The target was an anti-anti-sigma factor from Planctomicrobium piriforme, or possibly one domain of it. Proteins of this family typically help regulate bacterial transcription by binding anti-sigma factors.

Its sequence was: MTGMQSSFFEVQQHGDVALLVLTPDRMTEEENLEQLDRDWVALTDTYQIRHIVLDLSAVQYMTSAAIAKLIALHRRLVRNEGQLVLCSLQPEVTGTLATSHLLSYFKVAGTPAEALALYA

The starting design was a minibinder of 67 residues: MNSEEIEELIEKLIDKYLTQPDGPPNLLDEIKEIDENYDLTDEEMEKLAIAYFKFVEEWPEIIKERN

This is the structural model for those sequences.
């Protein structure tokens, strides 16, 4: 996966798993969310990545639009026989997902190491 | 599925959960069942998810007014 660059995440390759470390502290701006979504689509469609760990350690807040983009990413990965795991959720993001009943929808781990172990 | 059918399904889901006394059930499980039966585009799924989250955000206020 050389050559993939995004303003919204850094990529670490762990075998066939891409660890995406999100860099924004808030996932709120519509224009940024659309570009983030295009970057995710490139991972799944151009680079054929099917196994993703999304590290949310920097993210303090997400809007409903941002959560909808996560749902779309999950659907794309599942359609390609892949998987999405979230990790390092901060309390406010955890609360937002819990209130929306999404903690059972997503696979969630505490740390990137734990999330990567789910793919082993 | 077309835009009108998606909006009708959202309205049915909301009506169903407004009549339940125990709080909002997991609407996303029902949205996933719709996705399995109707092969939604990503845009259609985003519409459903956004409508669901708006309903969940408003649920505590809706319950206060009903009580």
């Amino acid at each position: 996966m050389t050559g993939m660059q995004s303003s919204f995440f850094e990529v670490q390759q762990h075998g066939d798993v891409a660890l995406l470390v999100l860099t924004p502290d808030r996932m709120t701006e519509e224009e940024n969310l659309e570009q983030l979504d295009r970057d995710w689509v490139a991972l799944t469609d151009t680079y054929q990545i099917r196994h993703i760990v999304l590290d949310l350690s920097a993210v303090q807040y997400m809007t409903s639009a941002a959560i909808a983009k996560l749902i779309a990413l999950h659907r794309r990965l599942v359609r390609n026989e892949g998987q999405l795991v979230l990790c390092s959720l901060q309390p406010e993001v955890t609360g937002t997902l819990a209130t929306s009943h999404l903690l059972s929808y997503f696979k969630v781990a505490g740390t990137p190491a734990e999330a990567l172990a789910l793919y082993a | 599925m077309n835009s009108e059918e998606i909006e009708e399904l959202i309205e049915k889901l909301i009506d169903k959960y407004l009549t339940q006394p125990d709080g909002p059930p997991n609407l996303l499980d029902e949205i996933k069942e719709i996705d399995e039966n109707y092969d939604l585009t990503d845009e259609e799924m985003e519409k459903l998810a956004i409508a669901y989250f708006k309903f969940v955000e408003e649920w505590p206020e809706i319950i206060k007014e009903r009580n």

The site lay almost entirely on helices. One stretch of the target ran from Ser64, Ala65, Ile67 and Ala68 through Lys69, Ile71 and Ala72 to Arg75, Arg76 and Arg79. Another supplied Thr99, Ser100, Leu102 and Tyr105, with His101 in a loop, and Asp37 came from earlier in the chain. All structures and binding effects described here were predicted by computation, and none was measured. Each variant was built on the best design so far, the incumbent, and compared with it.

The first variant changed binder Glu4 to Lys and Phe53 to Leu, and it ranked better than the start. The starting design could not be placed reliably on the target, whereas the variant settled with Leu53, in its third helix, against target Ser64 and Ile67. Lys4, in the first helix, made no lasting contact. A leucine may have fitted this surface more easily than a rigid ring, although the two swaps were not separated. Both were carried forward.

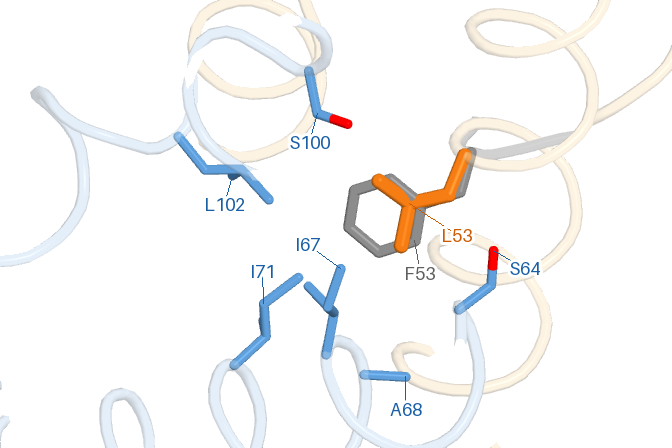
Phe53 to Leu near target Ser64, Ile67 and Ala68, with the old side chain in gray, the new one in orange and target residues in blue. These views use one predicted model apiece and draw its polar contacts as dashes; some don't hold up in repeat predictions, and the text doesn't count them.

Swapping binder Asp35 to Phe gave a predicted loss. The aspartate, in the second helix, had formed a salt bridge with target Arg75, and with phenylalanine there the complex had no dependable arrangement. A neutral ring cannot supply that charge pairing, which suggested that the bridge helped to position the binder. Asp35 was retained.

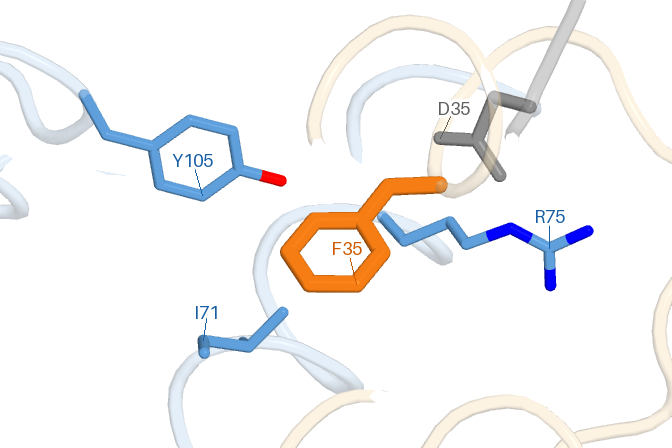
Asp35 to Phe beside target Ile71, Arg75 and Tyr105.

When binder Leu40 was changed to Tyr and Met45 to Gln, predicted binding was far weaker. Both original residues had engaged target Arg75, Leu40 through a backbone hydrogen bond from the loop and Met45 by packing from the third helix. The variant could not be docked with confidence. Glutamine may have been too polar a cover for the arginine's hydrocarbon stem, or tyrosine may have distorted the loop. Neither swap was kept.

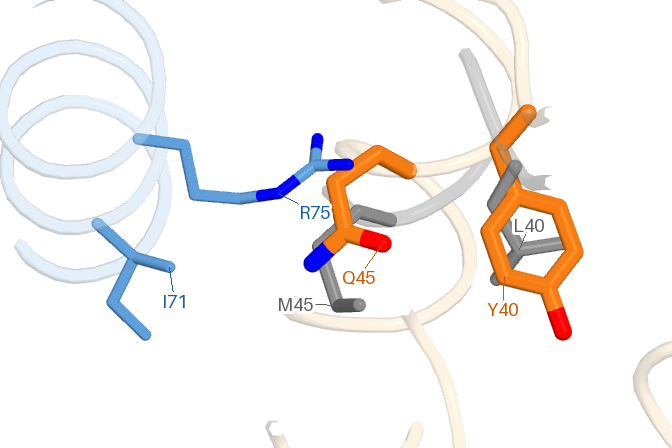
Leu40 to Tyr and Met45 to Gln, with target Ile71 and Arg75.

Binder Pro24 to Val was predicted to strengthen binding. At the beginning of the second helix, the proline had only grazed target His101, while the valine packed against it. Binder Pro25 and Leu28 also came to rest on His101, and Asp39 gained a salt bridge to target Arg79. In exchange, binder Leu27 left target Leu102, and Leu28 left Ser104 and Tyr105. The helix appeared to have shifted to gather nonpolar side chains around the histidine ring. This variant became the incumbent.

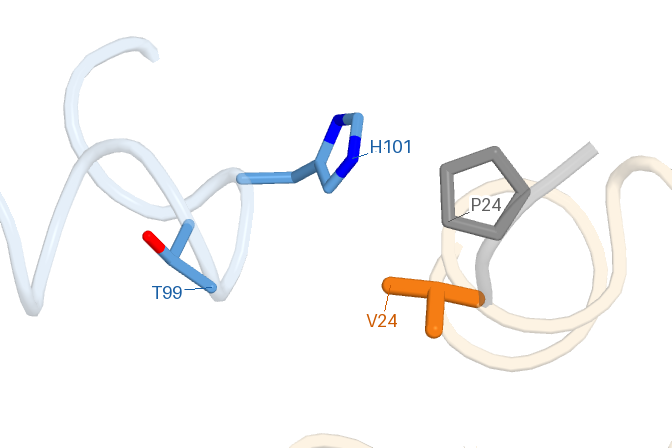
Pro24 to Val next to target Thr99 and His101.

The pair of binder swaps Leu53 to Tyr and Glu57 to Lys brought a large predicted loss. Leu53 had sat on target Ser64 and Ile67, and Glu57, a helical turn away, had hydrogen-bonded to Ser64. No reliable binding mode remained. As with the original phenylalanine, an aromatic ring at position 53 coincided with an uncertain complex, hinting at limited room, but the charge reversal could also have been responsible. The incumbent stood.

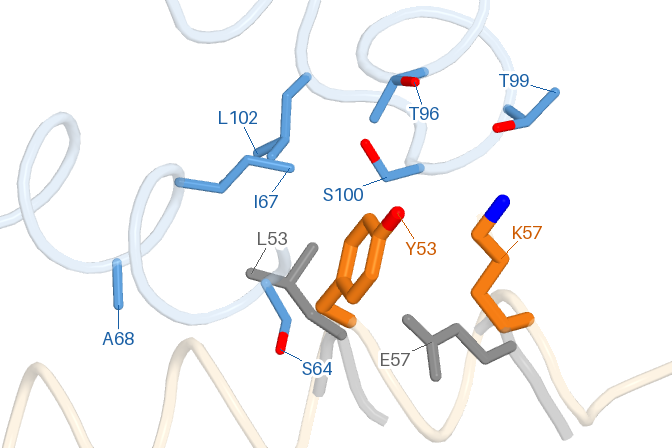
Leu53 to Tyr and Glu57 to Lys, with target Ser64, Ile67 and Ser100 among the surrounding residues.

Changing binder Ile62 to Glu was expected to reduce affinity. Neither side chain, late in the third helix, held a contact with the target, so the effect was presumably indirect. Binder Tyr52 no longer packed on target Ser100 and Glu57 lost its hydrogen bond to Ser64, while Lys32 reached target Tyr105 and Ala49 reached Ile71. A charge in place of a nonpolar group may have altered the binder's own packing. The swap was discarded.

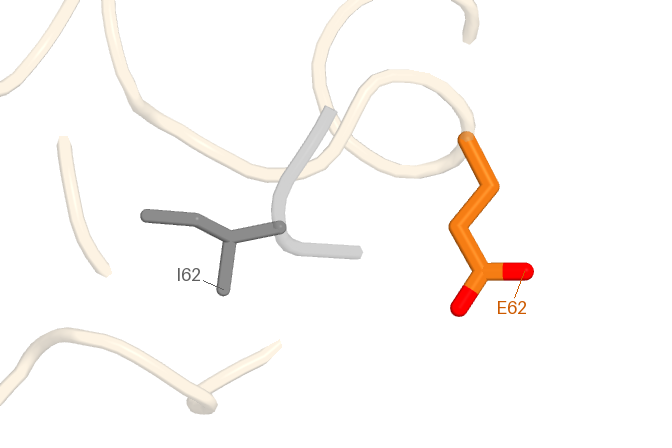
Ile62 to Glu, with the old binder laid onto the new pose and no target residue near enough to draw.

A variant combining binder Tyr52 to Glu with Glu57 to Tyr ranked far worse. Tyr52 had both packed on target Ser100 and hydrogen-bonded to its backbone, and Glu57 had bonded to Ser64. After the exchange, the binder's position was uncertain. Glutamate lacks the ring and, when charged, cannot donate a hydrogen bond, so it was plausibly a poor substitute at position 52, though Tyr57 may have shared the blame. Both original residues stayed.

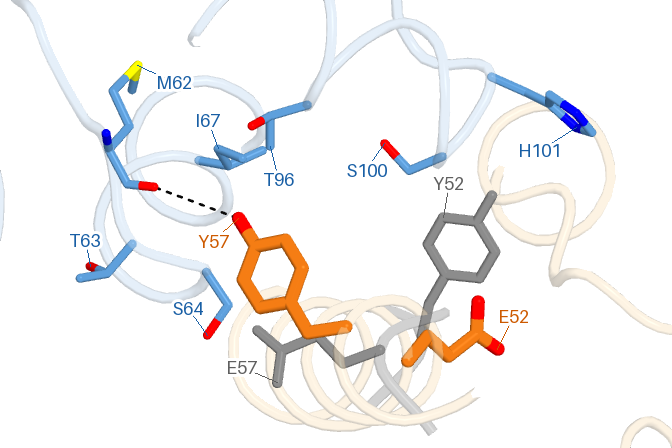
Tyr52 to Glu and Glu57 to Tyr, with target residues including Ser64, Ser100 and His101.

Binder Leu28 to Tyr, together with Leu40 to Met, was predicted to weaken binding. Tyr28 lay against target Tyr105, whereas the leucine had lain against His101. The backbone at position 40 kept its hydrogen bond to target Arg75 but lost one to Arg79. Binder Pro25, Leu27 and Ile31 gained contacts with target His101, Leu102 and Ile71, respectively, but Asp39 parted from Arg79 and Tyr52 lost its hold on Ser100. The new contacts apparently did not repay those given up, and the cost could not be assigned to either swap. The variant was set aside.

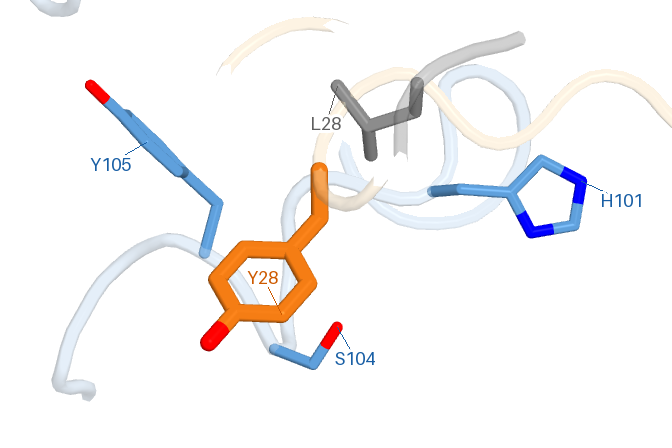
Leu28 to Tyr near target His101, Ser104 and Tyr105, with the old binder laid onto the new pose.

With binder Ala49 swapped to Glu, predicted binding was much weaker. The alanine, in the middle of the third helix, had packed on target Ala68, and the glutamate variant found no convincing placement. Two facing methyl groups let helices approach closely, so a longer, charged side chain probably had neither room nor enough access to water. Ala49 remained.

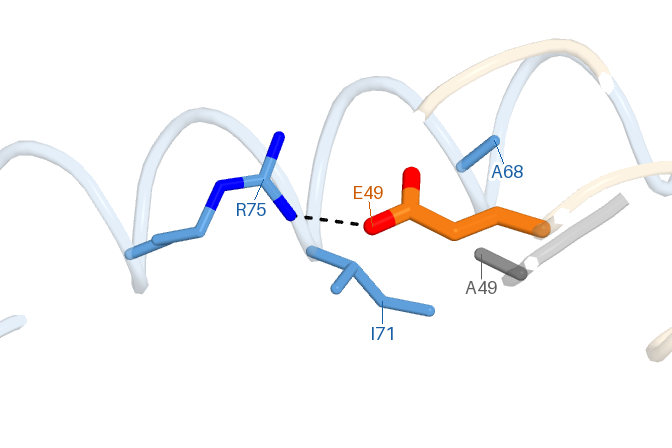
Ala49 to Glu opposite target Ala68, Ile71 and Arg75.

Replacing binder Pro25 with Leu and Pro60 with Tyr produced a predicted gain. Leu25 packed on target His101, as the proline had, and position 60 had no consistent target contact before or after. Binder Glu57 lost its hydrogen bond to target Ser64, which was evidently dispensable here. The contacts did not explain the gain, although removing prolines can make helices more regular. Both swaps entered the incumbent.

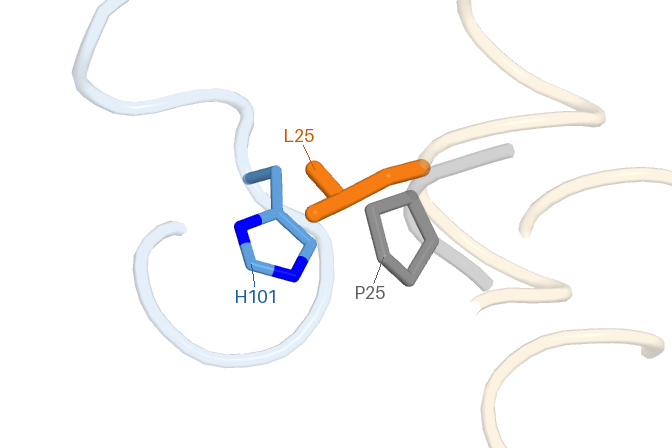
Pro25 to Leu beside target His101.

The binder swaps Leu13 to Met and Glu65 to Arg left predicted binding about the same. These positions, in the first and third helices, made no stable contact with the target in either form, and the incumbent was unchanged.

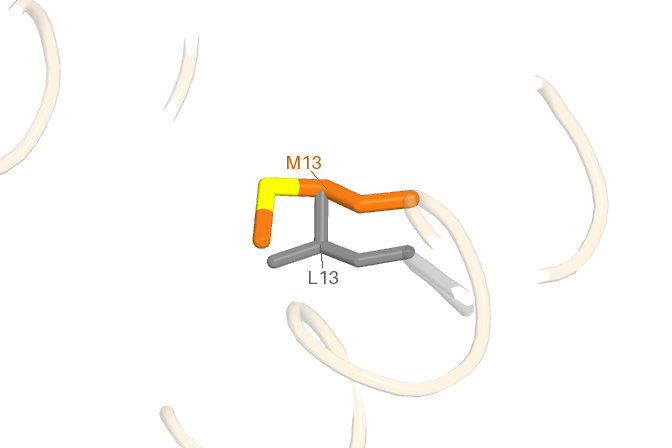
Leu13 to Met, with no target residue close enough to be shown.

Changing binder Leu53 to Ala and Glu57 to Asp was expected to reduce affinity greatly. Leu53 had still packed on target Ser64 and Ile67, while Glu57 by then only brushed Ser64. With both shortened, the complex was no longer well defined. Lost leucine packing seemed the likelier cause, and the residues tried at position 53 together suggested a preference for a medium-sized aliphatic group, though none was tested alone. The pair was rejected.

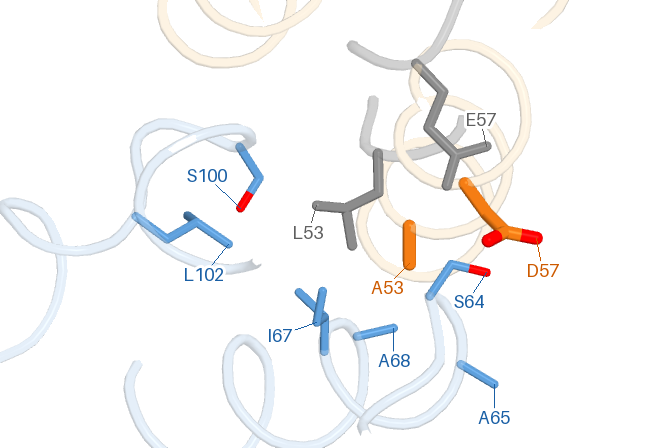
Leu53 to Ala and Glu57 to Asp, with target residues including Ser64, Ile67 and Ala68.

Binder Leu28 to Phe ranked better. In the incumbent, the leucine made only glancing contact with target Ser100 and His101, whereas phenylalanine packed on both His101 and Tyr105. Binder Asp42 took up a salt bridge with target Arg79 as Asp35 lost one, and Glu46 moved away from target Ala72 and the like-charged Asp37. The broad ring probably spanned the two aromatic residues better. The earlier Tyr28 had carried a hydroxyl, accompanied another swap and sat in a different background, so its result did not rule out a ring here. Phe28 was carried forward.

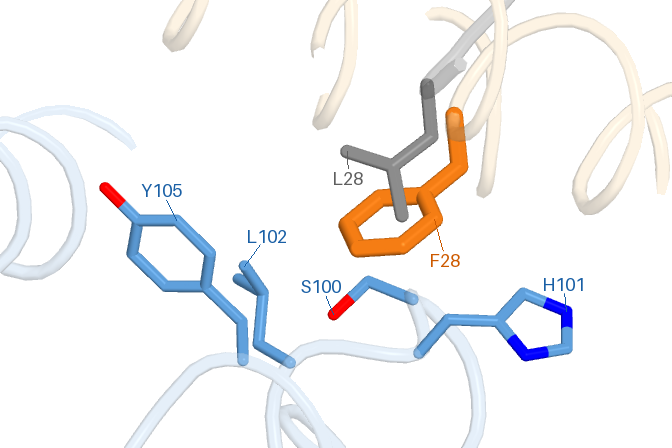
Leu28 to Phe among target Ser100, His101, Leu102 and Tyr105.

For binder Glu46 to Met combined with Lys54 to Asp, predicted binding was stronger. Glu46 had packed on target Lys69 and formed a salt bridge with it, but had also lain near the negative charge of target Glu34. Met46 gave up the bridge, escaped the repulsion and packed across Ala68, Lys69 and Ala72. Asp54 hydrogen-bonded to target Ser64, which the lysine had scarcely reached. Binder Asp42 and Ile50 also gained packing on target Ala72 and Ser64, respectively. Either the nonpolar cover or the new hydrogen bond could have driven the gain, and both swaps were adopted.

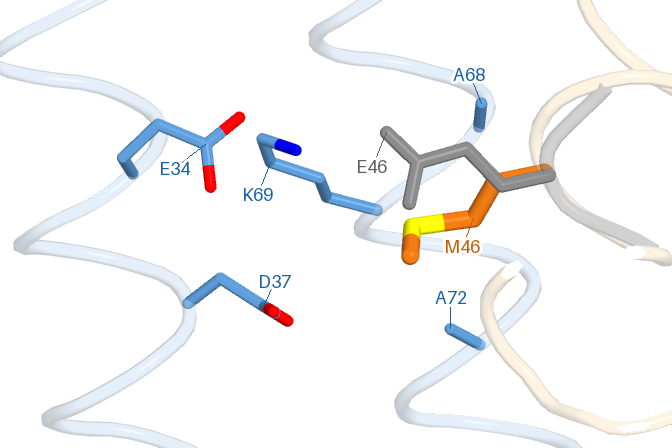
Glu46 to Met, with target Glu34, Asp37, Ala68, Lys69 and Ala72.

Swapping binder Leu18 to Gln and Glu44 to Gln made no appreciable difference to the ranking. Neither position, one in the first helix and one in the third, engaged the target steadily before or after, and the swaps were not taken up.

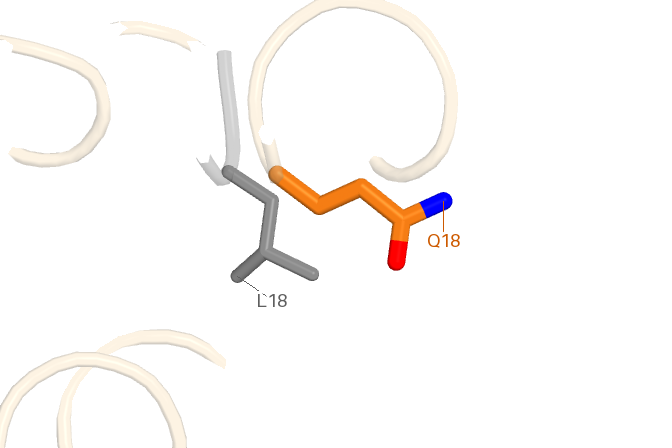
Leu18 to Gln, without any target residue in drawing range.

Binder Lys12 to Arg was essentially neutral for predicted affinity. It preserved a positive charge at a first-helix position with no persistent target contact, and Lys12 stayed.

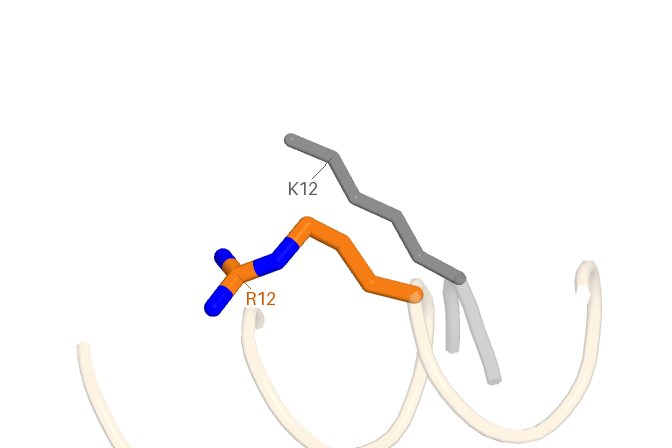
Lys12 to Arg, too far from the target for any of its residues to appear.

A variant with binder Asp39 to Gly and Tyr52 to Phe gave a predicted loss. Phe52 still packed on target Ser100 but, lacking the hydroxyl, made no hydrogen bond to its backbone. Binder Asp54 lost its bond to target Ser64, while Val24 gained packing on Ser100. Position 39 no longer had a regular target contact in the incumbent, nor did it in the variant. The missing hydroxyl was a plausible cause, although glycine could also have loosened the loop. The incumbent was kept.

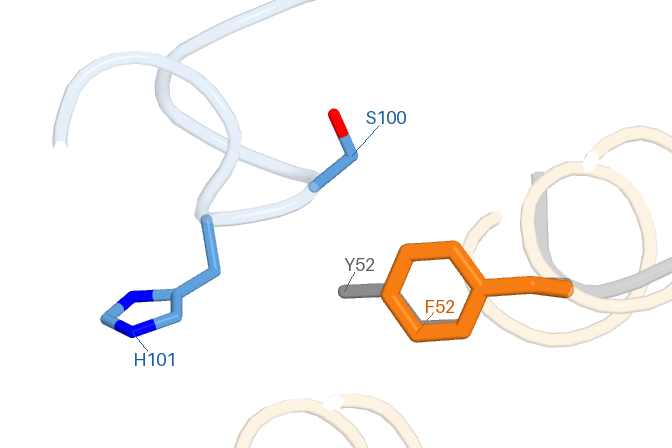
Tyr52 to Phe next to target Ser100 and His101.

The best design overall therefore carried Lys4, Val24, Leu25, Phe28, Met46, Leu53, Asp54 and Tyr60. It ranked far better than the start, and its interface was predicted with confidence.

Its sequence was: MNSKEIEELIEKLIDKYLTQPDGVLNLFDEIKEIDENYDLTDEEMMKLAIAYLDFVEEWYEIIKERN

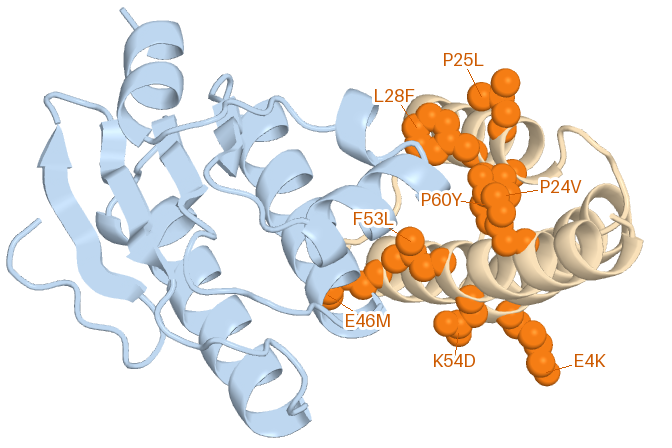
The whole final complex, with the target in pale blue, the binder in pale orange and side chains that differ from the start as orange spheres.

Taken together, the predictions favored a mostly nonpolar helical face laid along the target from Ser64 to Arg75. In the final model, binder Met45 covered target Ile71 and Arg75, Met46 covered Ala68, Lys69 and Ala72, and Ile50 lay on Ser64, Ala65 and Ala68. A small residue suited binder position 49, opposite target Ala68, and a medium-sized aliphatic one suited position 53, against Ser64 and Ile67. Target His101 was best met by nonpolar and aromatic side chains, Leu25 and Phe28, while binder Val56 and Tyr60 extended the packing to Ser100 and Thr99.

Around this core, the predictions favored acids facing the arginines, with binder Asp35 paired to target Arg75 and Asp42 to Arg75, Arg76 and Arg79. Hydrogen bonds ran from the binder's Leu40 backbone to Arg75, from Asp54 to Ser64, and from Tyr52 to the Ser100 backbone. The clearest things to avoid were a large charged residue at binder position 49, loss of the acid at 35 and an acid at 62, even though that position lay off the interface. Paired swaps also argued, less directly, against an aromatic or very small residue at 53, an acid at 46, and replacing Leu40, Met45 or Tyr52.